# Fitting an antibody to a charged helical surface

How can an antibody grip a surface where leucines lie among acidic and basic side chains? It must cover the nonpolar patches while giving nearby charges partners to replace the water they lose. That is the problem posed by this largely helical site on biogenesis of lysosome-related organelles complex 1 subunit 7, from Nephila pilipes.

Target sequence: MDSDYSDEDMSSSVNEVSAILSRIRDFDVSNVDNEIDHLTHFDKCLEISENLDKFIEVINQFNLTNVDYLNKKKALILELALKCSKKLNALIPSP

Starting antibody Fv: VH: EVQLVQSGAEVKKPGESLRISCKGSGYTFTDYYIEWVRQMPGKGLEWMGDIDPGDGETTYSPSFQGHVTISADKSISTAYLQWSSLKASDTAMYYCARPSTEYSVDDGYWGQGTLVTVSS VL: DIVMTQTPLSLPVTPGEPASISCKSSQSKGRFSFLSELLTWYLQKPGQSPQLLIYWADLRFSGVPDRFSGSGSGTDFTLKISRVEAEDVGVYYCQNGQSRPYTFGQGTKLEIK

The predicted pose of the binder on its target:
Amino acid sequence: MDSDYSDEDMSSSVNEVSAILSRIRDFDVSNVDNEIDHLTHFDKCLEISENLDKFIEVINQFNLTNVDYLNKKKALILELALKCSKKLNALIPSP
Amino acid sequence: EVQLVQSGAEVKKPGESLRISCKGSGYTFTDYYIEWVRQMPGKGLEWMGDIDPGDGETTYSPSFQGHVTISADKSISTAYLQWSSLKASDTAMYYCARPSTEYSVDDGYWGQGTLVTVSS
Amino acid sequence: DIVMTQTPLSLPVTPGEPASISCKSSQSKGRFSFLSELLTWYLQKPGQSPQLLIYWADLRFSGVPDRFSGSGSGTDFTLKISRVEAEDVGVYYCQNGQSRPYTFGQGTKLEIK
């Protein structure tokens, strides 16, 4: 098994643009919002927060804010990321 | 339609107390922070503090800590800004504001402002 | 506390020409990289309450014309108006959203010359 490998940066490829557009379109804001509301475990909340942070970083690599639908969807995703990060702070175990 | 309606202009003397109000309508009042912003005559905007109307938790800018009190009455969807003893330097326009969404940290909706004049 | 510094403080423009306003924060705080985009722009027209223009550094609020655009992250942010119109006159403010207190910049007064 190769534990060391080289990856090409494909962040600007046409395939990556198409994939990110599909991920934005298919992102279920209501379902994720409900999932965040019911989080009770720090580890799961951290995982979701990190996944949202990474998703936003990928979205920002592509200049997608010129399309009203995508602009609104990005705003909702950012709102969820902020909500999740605030919940993460509330779940930090006390000493 | 989201609206924040503030109480009317006030003319007061130094040392007097004052409470001004900000009534929210068209949304669930307890879901959104209410922020207070001061604008002295001819000057810029200053963030004074905010309140979570759900539990009454407040945060103040250090510049206003101990000088003003922010409170809310969620049964009538109203936030308050209060002075126990006004100073002439409290002469300003005071705005309340609410974030554009439940979890944003912007001020998407603003009250019309309350002019407070404190003259000796 | 995060200090927001706007430049220029006064911006006379000819109608139809572009305008650009800089906002710099004294620091950038946050556990996650998306928090570095928590910067908001407002316009206060003469005699009016402030109105939201741009949030999350580059997202236009509902009803804001597309001649307004924002950019930047971390500590360096820019508001641009591609073609200034007479109705754009007023004072522009940036505001930190990364940590309380949510401080404003000093304001940039845009005027028609």

Residues are numbered sequentially along each chain. All structures and changes in binding described here are computed, not measured. Each mutant is built on the running best and compared with it.

## 1. Light-chain L35→E

Our model suggests that L35→E, in CDR-L1, enhances recognition of the target. The leucine only grazes target L82, and the glutamate only grazes target S85, so trading a nonpolar side chain for an acid changes little directly. The gain may come from CDR-H3, where heavy-chain E102 and Y103 form new backbone hydrogen bonds to target E79. This mutant becomes the running best.

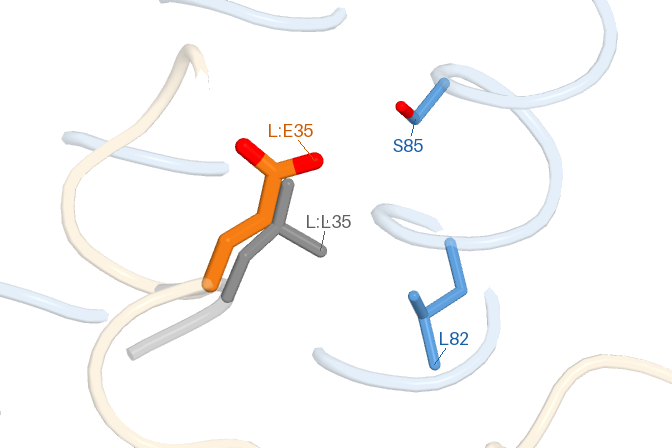
Light-chain L35→E near target L82 and S85, with the old side chain gray, the new one orange and target residues blue. Each close-up shows one of several predicted models, with close polar atoms joined by dashes; the text counts only contacts that most of the models share.

## 2. Light-chain F32→L

For the CDR-L1 mutant F32→L, the predicted result is a loss relative to the running best. The phenylalanine lies against target L46, S49, E50, D53 and L88, whereas leucine reaches only S49. Both are hydrophobic, so the ring's breadth probably matters. F32 stays.

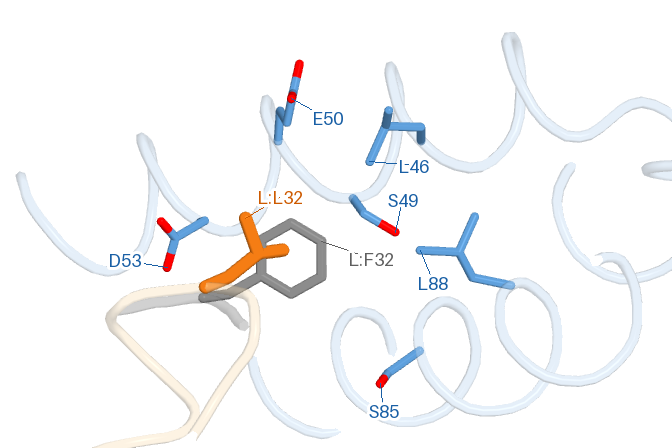
Light-chain F32→L with target L46, S49, E50, D53, S85 and L88.

## 3. Heavy-chain Y103→F

If Y103→F is engineered into CDR-H3, the target is expected to find an essentially unchanged partner. The tyrosine rests on target E79, L82, K83 and K86. Phenylalanine keeps only K83, and the loop loses backbone hydrogen bonds to E79. The hydroxyl and these lost contacts appear dispensable, but with no gain, Y103 stays.

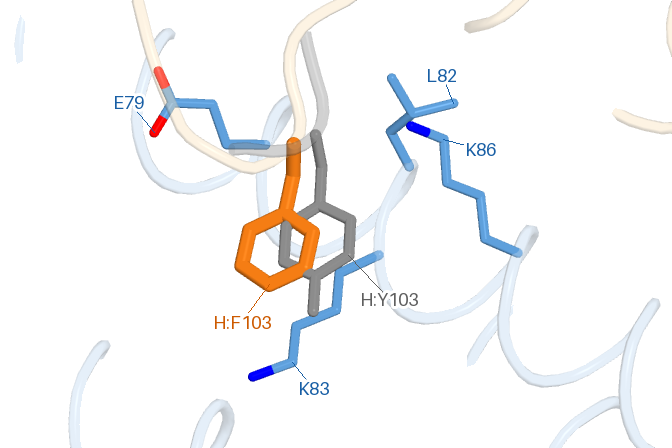
Heavy-chain Y103→F with target E79, L82, K83 and K86.

## 4. Heavy-chain Y33→I / light-chain F32→R

Our model suggests that Y33→I/F32→R, in CDR-H1 and CDR-L1, greatly hinders recognition. The mutant cannot be placed reliably on the target, so its contacts are unknown. Heavy-chain Y33 only brushed target K86, making the replacement of the well-packed F32 ring with a charge the likelier cause, though the pair cannot be separated. Neither is kept.

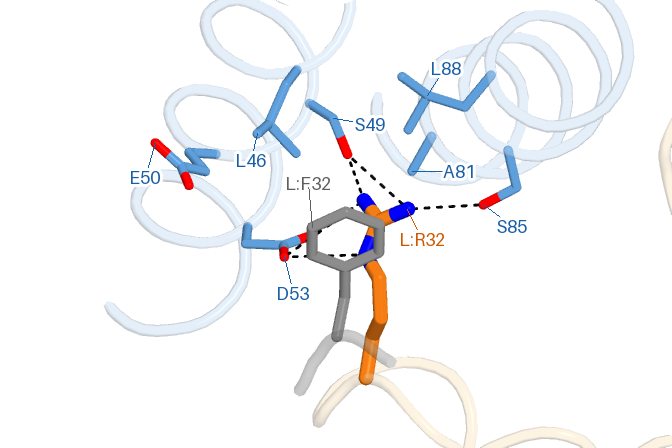
Light-chain F32→R with target L46, S49, E50, D53, A81, S85 and L88.

## 5. Light-chain L38→P

For L38→P in CDR-L1, the computed result is a large loss. The leucine's contact with target L82 disappears, as do the backbone hydrogen bonds from heavy-chain E102 and Y103 to target E79. Proline restricts the backbone and lacks an amide hydrogen, so it may also distort the loop. It is discarded.

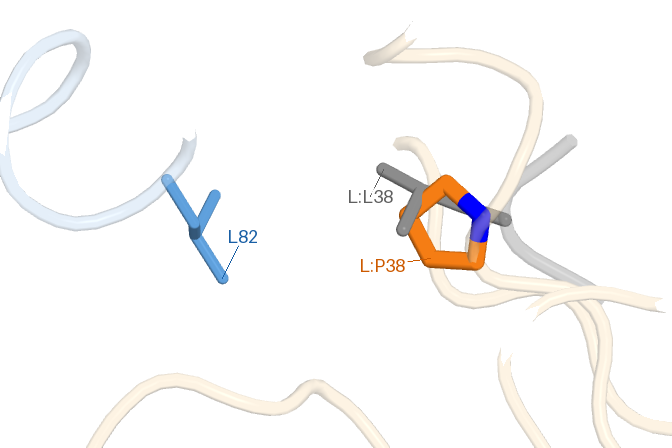
Light-chain L38→P beside target L82.

## 6. Heavy-chain Y103→R

With Y103→R in CDR-H3, the target is predicted to find a much looser partner. Arginine forms a salt bridge with target D33, but brings its positive charge close to target K83 and gives up the tyrosine's contacts with L82 and K86. Since phenylalanine loses those contacts harmlessly, repulsion or the missing ring is the more plausible explanation. Y103 remains.

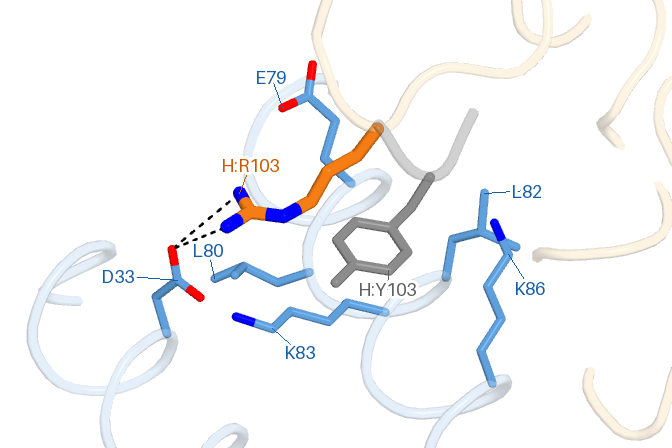
Heavy-chain Y103→R with target D33, E79, L80, L82, K83 and K86.

## 7. Light-chain F32→Y/S33→H

Our model suggests that F32→Y/S33→H, both in CDR-L1, strongly hinders recognition. Tyrosine keeps the contacts with target S49, E50 and D53 but loses L46 and L88, perhaps because its hydroxyl suits leucines poorly. Histidine preserves the backbone hydrogen bond to D53, yet merely rests against target E57, where serine made a hydrogen bond. Either could be costly, and both are dropped.

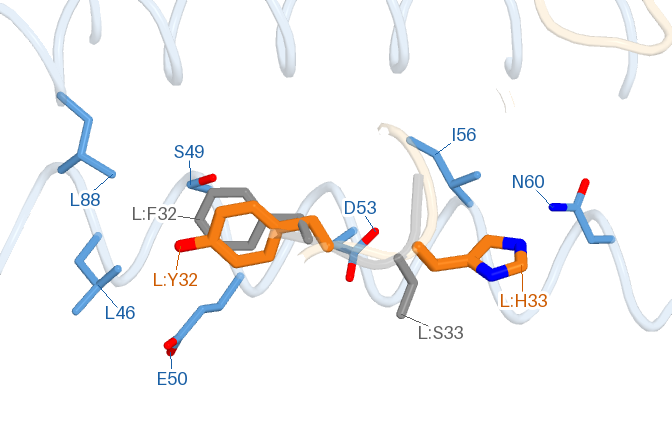
Light-chain F32→Y/S33→H with target L46, S49, E50, D53, I56, N60 and L88.

## 8. Heavy-chain T101→S / light-chain L38→A

For T101→S/L38→A, in CDR-H3 and CDR-L1, the predicted result is a gain over the running best. Serine keeps threonine's hydrogen bond to target E79 and, without the methyl group, also settles against it. Alanine gives up target L82, and the same CDR-H3 backbone bonds vanish as with L38→P, which suggests that proline's penalty came from its backbone constraints. Neither substitution can be credited alone, and both are carried forward.

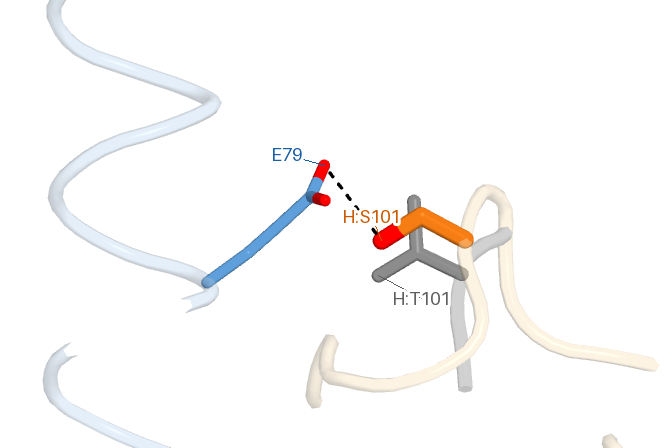
Heavy-chain T101→S beside target E79.

## 9. Light-chain R31→I/S33→G

If R31→I/S33→G is engineered into CDR-L1, the target is expected to find a far looser partner. No trustworthy bound structure emerges. The arginine lay against target L88 and hydrogen-bonded to N89, while the serine side chain bonded to E57. Neither replacement side chain can form such bonds, which may explain the loss. Both are rejected.

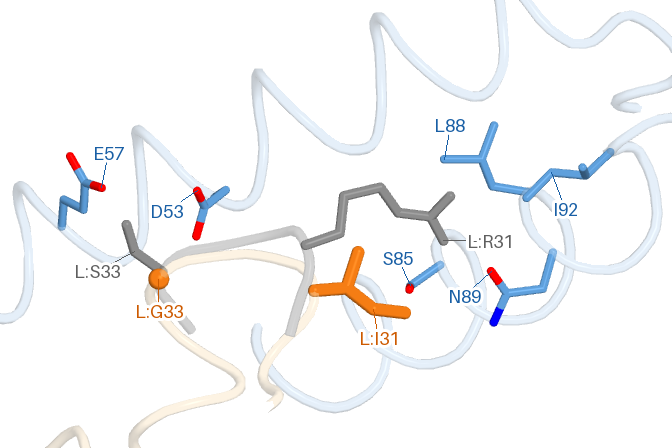
Light-chain R31→I/S33→G laid onto the earlier design's pose, with target D53, E57, S85, L88, N89 and I92.

## 10. Light-chain S33→P/E37→L

Our model suggests that the CDR-L1 pair S33→P/E37→L hinders recognition. Proline touches target D53 but loses serine's hydrogen bonds to D53 and E57. Leucine gives up glutamate's hydrogen bond to target N60 and only skims I56, N60 and L78. Such light nonpolar contact seems a poor exchange for polar bonds, and the running best stands.

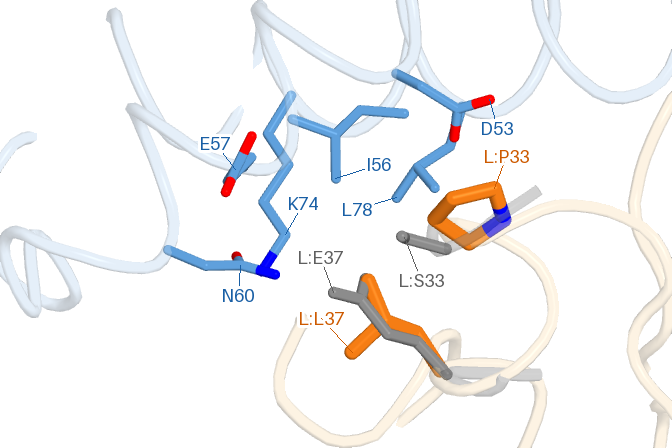
Light-chain S33→P/E37→L with target D53, I56, E57, N60, K74 and L78.

## 11. Heavy-chain Y33→W / light-chain F32→Y

For Y33→W/F32→Y, in CDR-H1 and CDR-L1, the computed result is a large loss. Tryptophan loses heavy-chain Y33's faint contact with target K86. Light-chain Y32 keeps target S49 and D53 but leaves E50 and, again, L46 and L88. That recurrence points to F32→Y without isolating it. A new salt bridge from light-chain E37 to target K74 does not rescue the mutant, which is set aside.

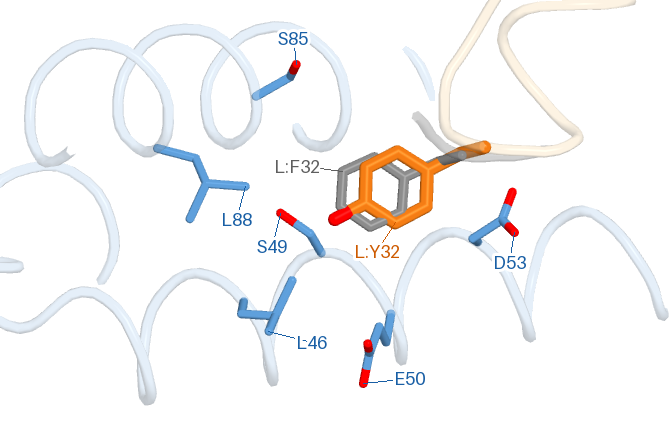
Light-chain F32→Y with target L46, S49, E50, D53, S85 and L88.

## 12. Light-chain Q98→R

With Q98→R in CDR-L3, the target is predicted to find a much looser partner. Neither residue makes lasting contact with the target, and the only other change is that heavy-chain Y103 gains contact with target L82. The contacts do not explain this result. Q98 stays.

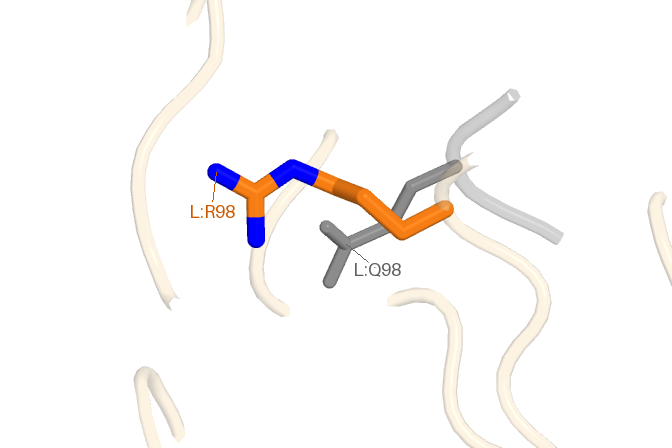
Light-chain Q98→R, with no target residue close enough to be drawn.

## 13. Heavy-chain S100→R / light-chain S33→P

Our model suggests that S100→R/S33→P, in CDR-H3 and CDR-L1, greatly hinders recognition. Arginine forms a salt bridge with target E79, where serine had no steady contact. Proline, with neither an amide hydrogen nor a hydroxyl to donate, again loses the bonds to target D53 and E57. That loss may outweigh the new bridge. Neither substitution is adopted.

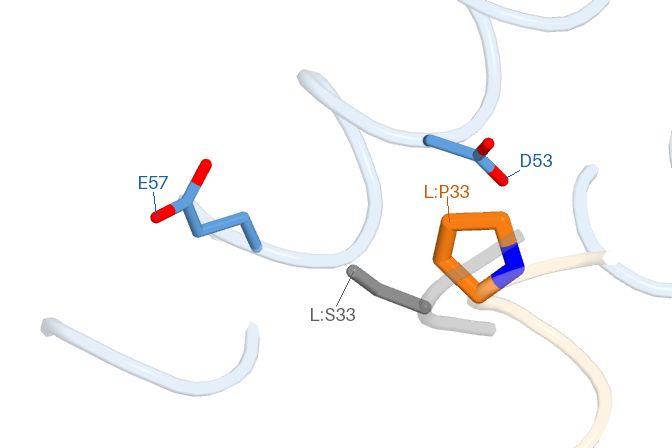
Light-chain S33→P beside target D53 and E57.

## 14. Light-chain E35→G

For E35→G in CDR-L1, the predicted result is a large loss, and the mutant's placement on the target is uncertain. In the running best, this glutamate hydrogen-bonds to target S85. Glycine removes that bond, but leucine also lacked it and still allowed a defined complex, so added loop flexibility may contribute. E35 is retained.

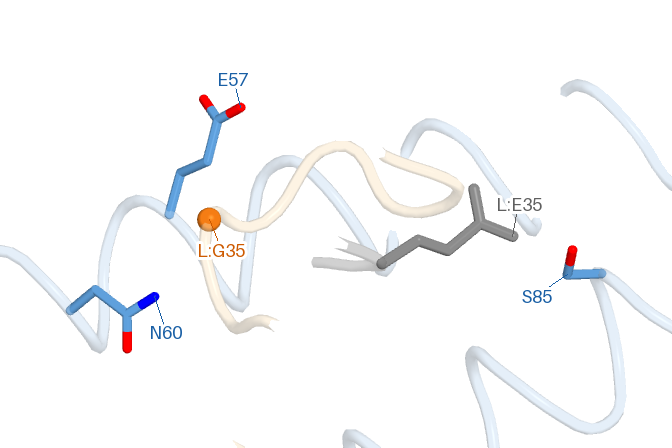
Light-chain E35→G laid onto the earlier design's pose, with target E57, N60 and S85.

## 15. Heavy-chain S101→T / light-chain S33→E

If S101→T/S33→E is engineered into CDR-H3 and CDR-L1, the target is expected to find a looser partner. The restored threonine touches target E79 without serine's hydrogen bond. Glutamate keeps the backbone bond to target D53 but loses E57, and an acid probably sits poorly beside these acidic residues. The cost cannot be apportioned, and both serines stay.

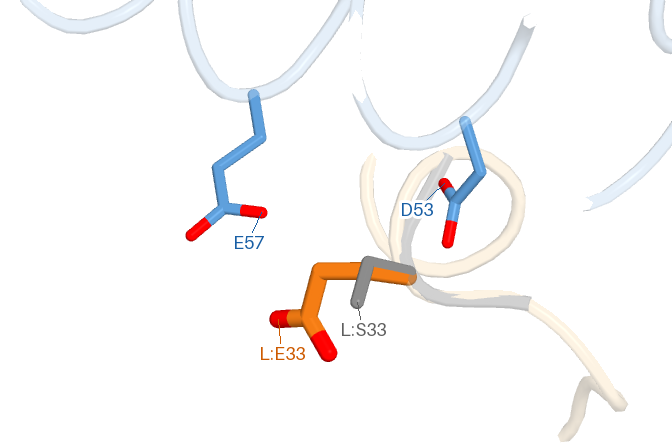
Light-chain S33→E beside target D53 and E57.

## 16. Heavy-chain G56→S/S100→R

Our model suggests that G56→S/S100→R, in CDR-H2 and CDR-H3, leaves recognition about the same. Position 56 has no steady target contact either way. Arginine again bridges to target E79, and light-chain Y55 gains contact with target A75. The bridge may merely repay the cost of stripping water from its charges. Arginine's tolerance here also points toward proline as the problem in mutant 13. The running best is unchanged.

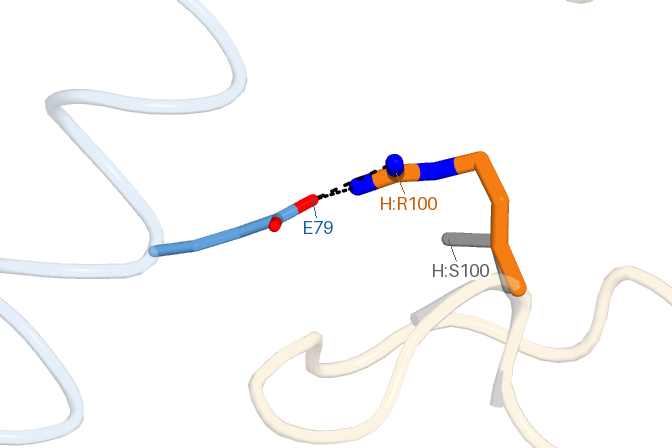
Heavy-chain S100→R beside target E79.

## What this target asks of a binder

The best design is mutant 8, combining light-chain L35→E/L38→A with heavy-chain T101→S. It is predicted to bind far better than the starting antibody, with a confidently modelled interface.

Final sequence: VH: EVQLVQSGAEVKKPGESLRISCKGSGYTFTDYYIEWVRQMPGKGLEWMGDIDPGDGETTYSPSFQGHVTISADKSISTAYLQWSSLKASDTAMYYCARPSSEYSVDDGYWGQGTLVTVSS VL: DIVMTQTPLSLPVTPGEPASISCKSSQSKGRFSFESEALTWYLQKPGQSPQLLIYWADLRFSGVPDRFSGSGSGTDFTLKISRVEAEDVGVYYCQNGQSRPYTFGQGTKLEIK

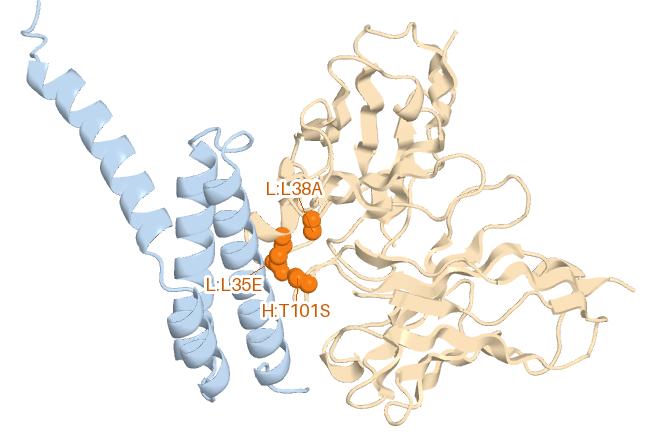
The final complex, with the target pale blue, the binder pale orange and side chains that differ from the start as orange spheres.

The predictions favor an interface carried mainly by CDR-L1. They support light-chain phenylalanine at 32 to reach target L46 and L88, a small hydrogen-bond donor at 33 for D53 and E57, and glutamate at 35 near S85. In CDR-H3, they favor a small hydroxyl side chain at heavy-chain 101 for target E79 and an uncharged aromatic at 103 against K83.

Other light-chain contacts persist without being tested singly. F34, W56 and L59 cover the target's nonpolar patch around I56, A75, L78 and L82, while R31, E37 and D58 pair with target N89, N60 and K74, respectively.

The predictions argue against positive charge beside target K83 and against light-chain proline at 38, glycine at 35 or arginine at 98. Every mutant that replaces light-chain F32 or S33 also fares worse, although most carry a second substitution. A new salt bridge alone is no reason to expect tighter binding: preserving the existing ring packing and hydrogen bonds appears to matter more.